A helix lying beside an exposed strand presents a binder with two chemical tasks: covering the side chains of the helix and pairing with the backbone of the strand. At this site on 4a-hydroxytetrahydrobiopterin dehydratase from Acidobacteriota, the helix also changes character along its length, from hydrophobic to acidic. A minibinder of 63 residues was varied against this surface, with changes chosen by a script. All structures and outcomes here were computed rather than measured, and real binding may differ.

Target sequence: MSKDLVSPEAMEAFLARHPEWVAQGDSHGLTLRRRFAFSSYPRGLGFVVAAAEHAEAVNHHPDLTLGYRWVVAVLMTHVSLGITQRDLDLAEALDRLYLEHL

Starting binder: QKLSPRYVPVALVELKSGRWLAVYRDKETGDGVFRYYDSLEELRKYVDFSDFELIDGIWRRLQ

The predicted pose of the binder on its target:
Amino acid sequence: MSKDLVSPEAMEAFLARHPEWVAQGDSHGLTLRRRFAFSSYPRGLGFVVAAAEHAEAVNHHPDLTLGYRWVVAVLMTHVSLGITQRDLDLAEALDRLYLEHL
Amino acid sequence: QKLSPRYVPVALVELKSGRWLAVYRDKETGDGVFRYYDSLEELRKYVDFSDFELIDGIWRRLQ
């Protein structure tokens, strides 16, 4: 088990403050997930590009899926097999970027 | 190394880092998925830019 994983208490506190995010397990460990809705495809694409710019700047990349008017983000720290503080920080950054692309 | 025919490139963007983001449509799901390339030279191995038009800083696939 990696030392950099957030505690269950920290995760619960984060989810309480950010009800749009969901913790969910998969074959590679625990992930954080959120669906972002947009008024148009170009706004969703713009959000993905902004998210990619941020991910490059902090060297931590979300797994993004772009639909016609939505984006789903799946976050985890793959080498730690779970959620670290970097994932929580990334989730908050995505929430801020989303406000710019409504 | 070509991506499978399942994935169609639909948008290409040069990021401030100098890396390129390619957005693909997954033909099975209809969803967009993403791949990073270290350089334009690397991206050109997989994508023909003649299929794209530059609109507001994003290379968008011609319909």

In the starting model, the binder's sheet lay across the target helix, from L45, V48, V49 and A52 to the acidic E53 and E56. Its third strand paired with the target strand at L66. Each step modified the working design, meaning the best one so far, which was initially the starting binder. Residues below belong to the binder unless assigned to the target.

The first step, G32L/Y36H, altered a glycine that formed a backbone hydrogen bond with target L66 and a tyrosine that rested against target A52, E56 and H61. The calculation strongly disfavored the pair. No reliable complex emerged, perhaps because leucine crowded the paired strands or histidine covered less of the helix.

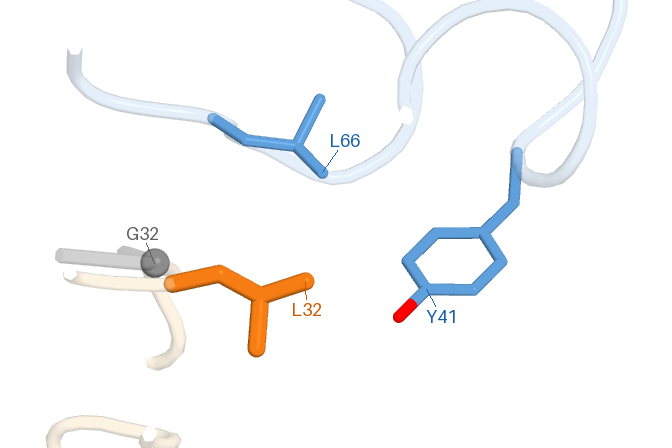
G32L near target Y41 and L66, with the old side chain in gray, the new one in orange and target residues in blue. Only one of the repeated predictions is pictured each time, with dashes for its possible hydrogen bonds; the text counts only contacts that most of the models share.

In A11L/G32Q/F34I/Y36I, the same two positions changed along with A11, which touched target L45, and F34, which lay against target V48, L64, T65 and L66. Predicted affinity decreased. Q32 kept the backbone bond and added a hydrogen bond to target Y41, but I34 reached only target V48 and L64, and I36 scarcely met the tyrosine's former partners. The lost packing may have outweighed the new bond.

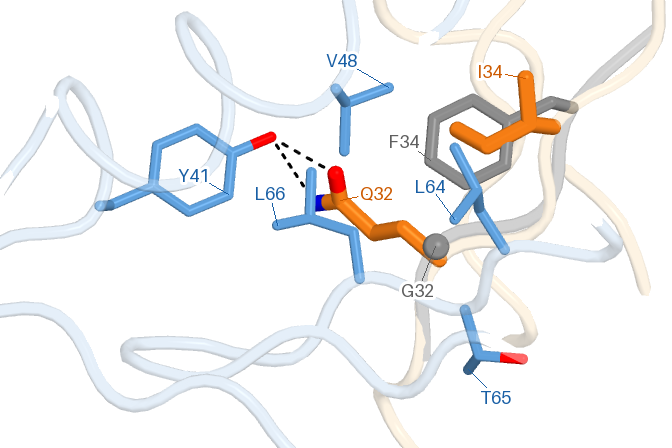
F34I and G32Q with target Y41, V48, L64, T65 and L66.

Y36W/R60Y enlarged the ring beside target A52, E56 and H61 and replaced an arginine lying on target L45. This variant was disfavored by the calculation. W36 still met target A52 and H61 and hydrogen-bonded to E56, while Y60 retained the contact with target L45, which A11 lost. The bulkier rings may have shifted the sheet on the helix.

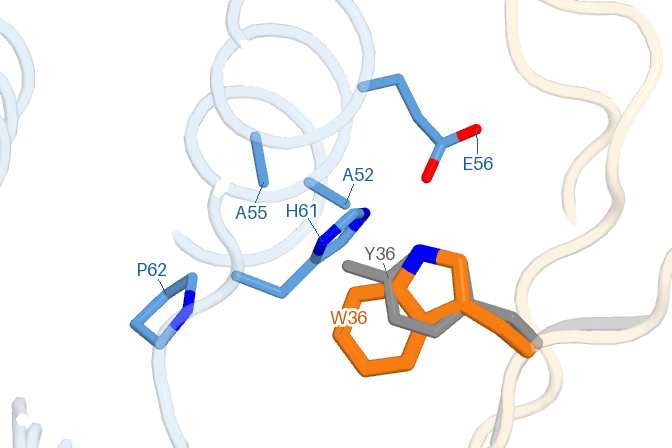
Y36W among target A52, A55, E56 and H61.

Next came L15N/K16N. L15 had covered target A52, E53 and E56, and K16 had leaned on target E53 and bonded to it through the backbone. Predicted affinity fell sharply, and the binder could not be placed with confidence. Burying a polar amide where leucine had shielded the helix was a plausible cause, although the two changes were not separated.

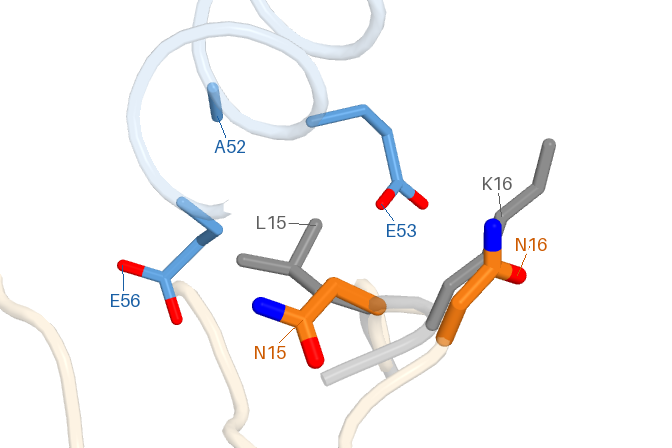
L15N and K16N, laid onto the earlier design's pose, with target A52, E53 and E56.

A11F/G32I introduced large hydrophobic groups at the alanine touching target L45 and the glycine paired with target L66. The result was heavily disfavored by the calculation, which gave no dependable binding geometry. Either position may have lacked room, since phenylalanine adds a rigid ring and isoleucine branches close to the backbone.

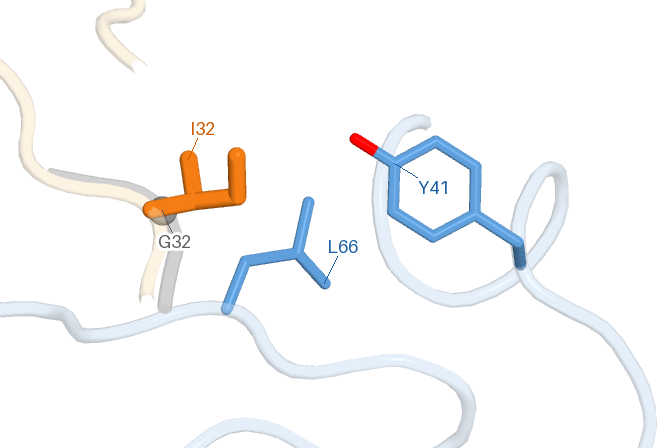
G32I beside target Y41 and L66.

With G32S/F34A, the glycine opposite target L66 gained a short side chain, and the ring spanning target V48 and L64 to L66 was removed. Predicted affinity increased, and this became the working design. S32 kept the backbone bond and also nestled against target L66. A34 only grazed target V48 and L64, while L21, already on target A52, now reached V49 too. Removing the ring may have let the sheet settle closer, but the credit belonged to the pair.

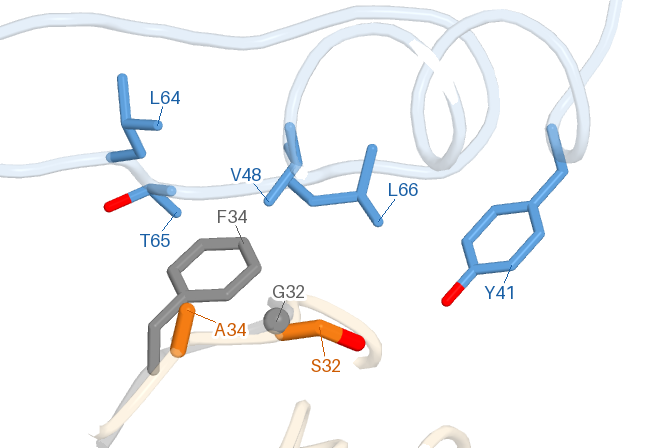
G32S and F34A with target Y41, V48, L64, T65 and L66.

R19K/V33I exchanged an arginine that formed a salt bridge with target E56 and a valine that brushed target L64. The calculation disfavored it. K19 preserved the salt bridge and I33 remained peripheral, but L15 lost its contact with target E56. Keeping the charge was apparently not enough, perhaps because the local packing also depended on side-chain shape.

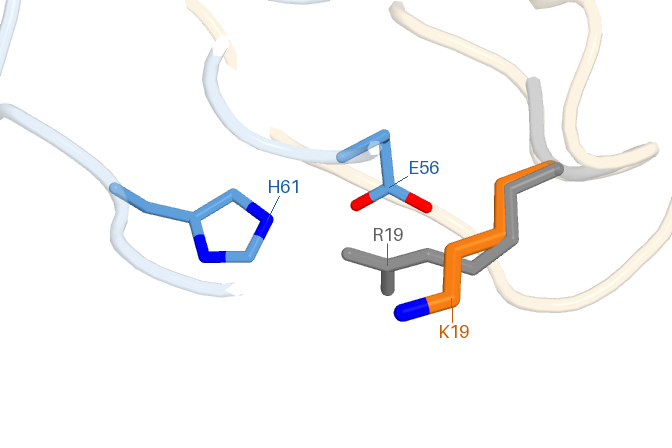
R19K near target E56 and H61.

Q1H/S32A changed a terminal residue with no lasting target contact and removed the hydroxyl from the serine against target L66. Predicted affinity dropped. A32 retained the backbone bond but not the packing, and R60 left target L45. Because position 1 stayed out of the interface, the missing hydroxyl was the likelier cause.

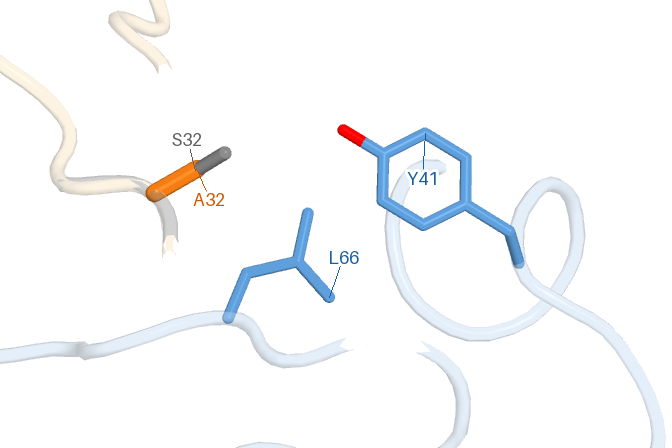
S32A beside target Y41 and L66.

The step L21V/S32W shortened the leucine over target V49 and A52 and put an indole in place of the serine on target L66. A large decrease in predicted affinity followed, with no trustworthy model of the complex. Tryptophan probably obstructed the strand pairing, and valine may have left a gap over the helix.

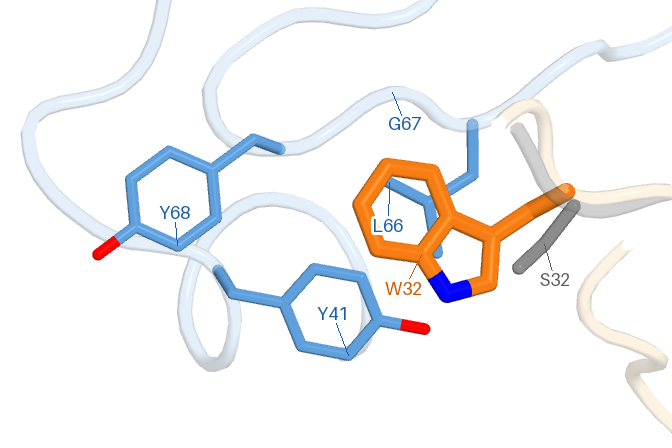
S32W, laid onto the earlier design's pose, with target Y41, L66, G67 and Y68.

S17A/Y36R concerned two neighbors of target E56: the serine that hydrogen-bonded to it, and the tyrosine that also touched target A52 and H61. It was strongly disfavored by the calculation, and the binder's position became uncertain. Alanine could offer no side-chain hydrogen bond, and arginine, although opposite in charge to the glutamate, may have been a poor substitute for the ring.

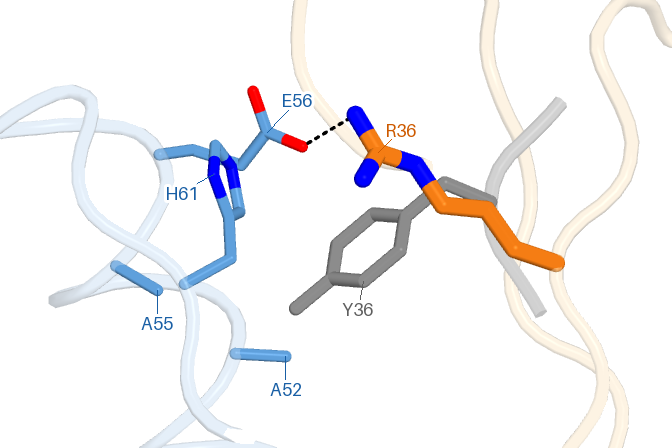
Y36R among target A52, A55, E56 and H61.

Four positions changed in V13Y/S32T/Y36K/I58M. V13 had rested on target V49, which I58 only skimmed, while S32 met target L66 and Y36 met target A52, E56 and H61. Predicted affinity decreased steeply, leaving no reliable contacts to examine. Crowding at 13, branching at 32 and loss of the ring at 36 were all possible reasons.

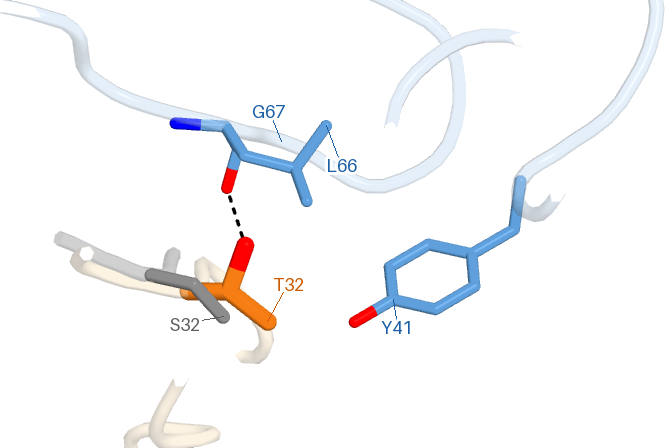
S32T with target Y41, L66 and G67.

K16S/V23I replaced the lysine lying along target E53 and a valine at the fringe of target L45. The calculation disfavored the combination. S16 kept the backbone bond to target E53 and exchanged packing for a further hydrogen bond, while I23 made only glancing contacts. Elsewhere I58 regained target L45, but S32 no longer packed against target L66. An exposed hydrogen bond competes with water and may not have repaid these losses.

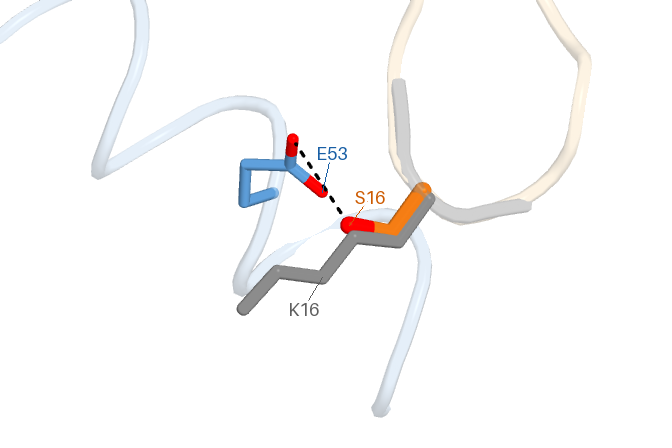
K16S beside target E53.

In K16T/D31K, the lysine on target E53 was changed together with an aspartate that lay against target T65 and W70. Predicted affinity was much lower. T16 hydrogen-bonded to target E53 in place of packing on it, and K31 kept the aspartate's partners, so the contacts did not explain the size of the loss. Removing a positive charge near the acidic end of the helix may have contributed.

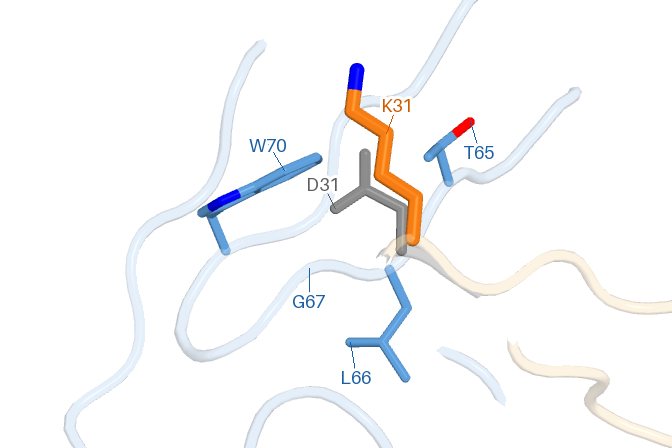
D31K with target T65, L66, G67 and W70.

E14I/D31L made two acidic residues hydrophobic, one barely reaching target E53 and the other against target T65 and W70. Predicted affinity was essentially unchanged, and the working design was retained. The contacts also stayed the same, suggesting that hydrophobicity alone offered little at 31, unless the two changes offset each other.

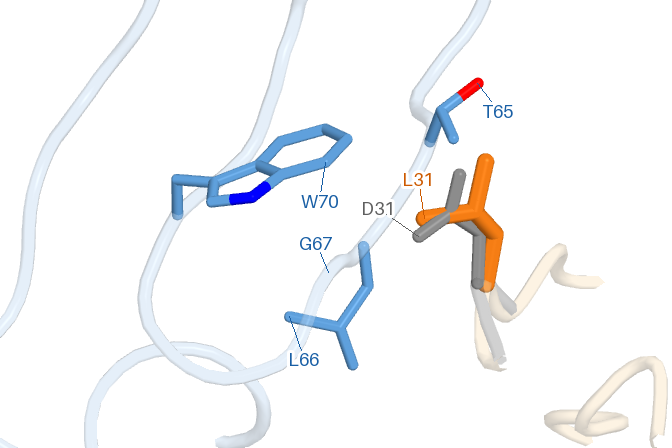
D31L with target T65, L66, G67 and W70.

S17D/A34V altered the serine bonded to target E56 and the alanine just within reach of target V48 and L64. The calculation disfavored this step by a wide margin and found no convincing arrangement of the two chains. Repulsion between D17 and target E56 was a likely reason, though the step could not reveal the valine's part.

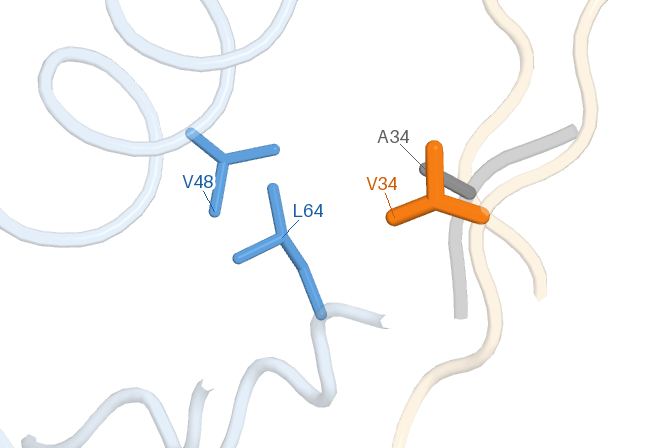
A34V near target V48 and L64.

D31Y/V33T replaced the aspartate against target T65 and W70 and the valine that brushed target L64. The pair was favored by the calculation and carried forward. Y31 kept the same partners, and T33 only lightly touched target L64 and T65. An aromatic ring probably suited the target's tryptophan better than a carboxylate or leucine had, although threonine may have shared in the gain.

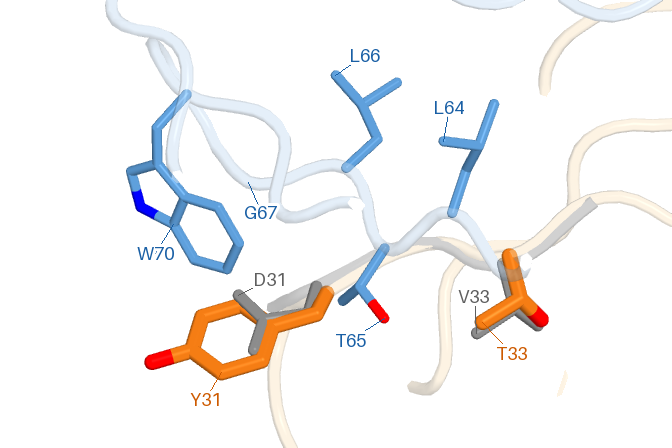
D31Y and V33T along target L64 to G67 and W70.

Y31F/A34V/R44E/L62I removed the hydroxyl from the ring on target T65 and W70 and changed three residues that had no persistent target contact in the working design. Predicted affinity rose, and all four changes were kept. F31 held the same contacts, V34 grazed target V48 and L64, and E44 and I62 stayed out of the interface, so the contacts gave no clear explanation. The tolerance of valine here pointed further to S17D as the earlier liability.

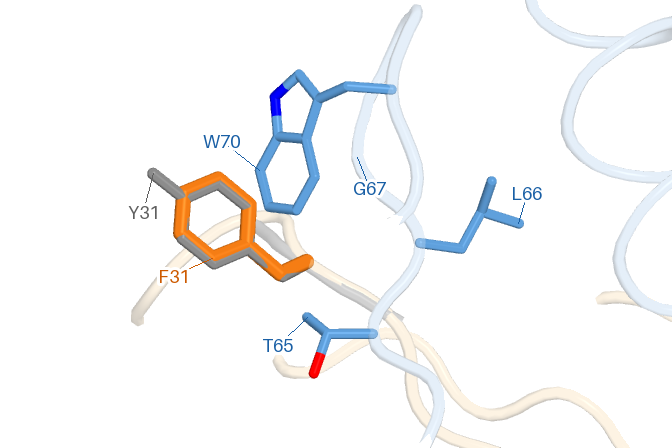
Y31F with target T65, L66, G67 and W70.

K16T/F31K/S32G/D56N changed the lysine on target E53, the ring on target T65 and W70, the serine on target L66, and a loop aspartate without a steady partner. The calculation disfavored the set. T16 again traded packing for a hydrogen bond, K31 stayed against the ring's partners, and G32 kept only the backbone bond. Poorer packing at several positions may have been responsible.

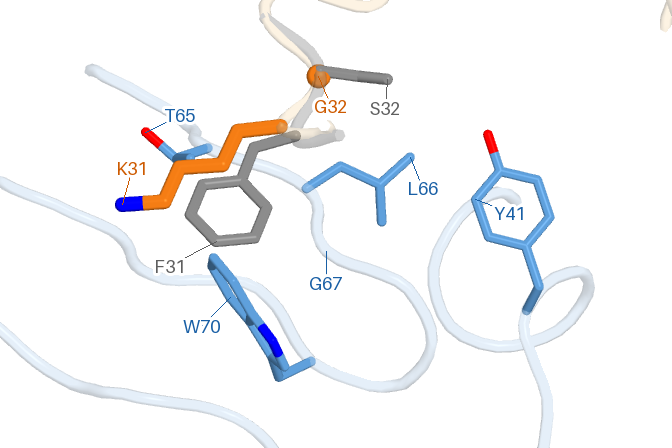
F31K and S32G with target Y41, T65, L66, G67 and W70.

L15N/F31E placed polar groups where leucine had covered target A52, E53 and E56 and phenylalanine had met target T65 and W70. Predicted affinity decreased greatly, and no well-defined complex remained. Both variants containing L15N had behaved this way, consistent with a need for nonpolar cover at 15, though losing the ring at 31 may have added to the cost.

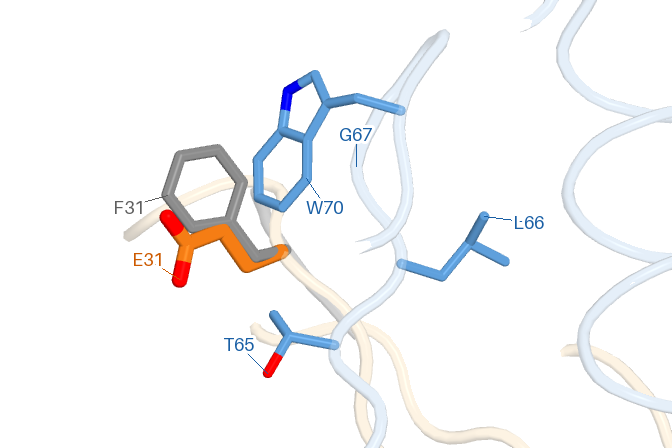
F31E with target T65, L66, G67 and W70.

The best design overall was the one produced by Y31F/A34V/R44E/L62I. It differed from the start by D31F/G32S/V33T/F34V/R44E/L62I, was strongly favored over it by the calculation, and had a confidently predicted interface.

Final binder: QKLSPRYVPVALVELKSGRWLAVYRDKETGFSTVRYYDSLEELEKYVDFSDFELIDGIWRRIQ

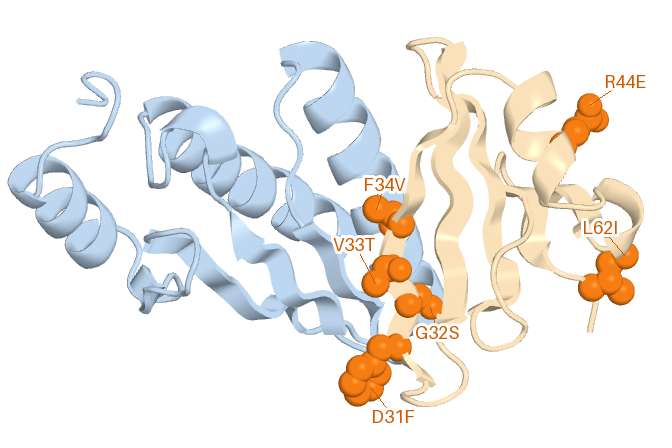
The final complex, with the target in pale blue, the binder in pale orange and side chains that differ from the start as orange spheres.

Along the target helix, the predictions favored nonpolar cover of modest size: A11, I58 and the side chain of R60 over target L45, and V13, L21 and L15 over target V49 and A52. At the acidic end they favored positive charges and hydrogen-bond donors, with K16 on target E53 and S17 and R19 on target E56. Tyrosine remained the preferred residue at 36, against target A52, E56 and H61. Along the target strand, they favored serine at 32, which combined backbone pairing with packing on target L66, a small residue such as alanine or valine at 34, and an aromatic ring at 31 against target T65 and W70.

The calculation disfavored variants with bulky or branched residues at 32, asparagine at 15, aspartate at 17, lysine or glutamate at 31, or any of the replacements tried for K16 and Y36. Because every step combined changes, these preferences were inferred from groups of substitutions. Added hydrogen bonds repeatedly appeared in variants of lower predicted affinity, which suggested that preserving the fit of sheet against helix and strand mattered more than gaining a polar contact.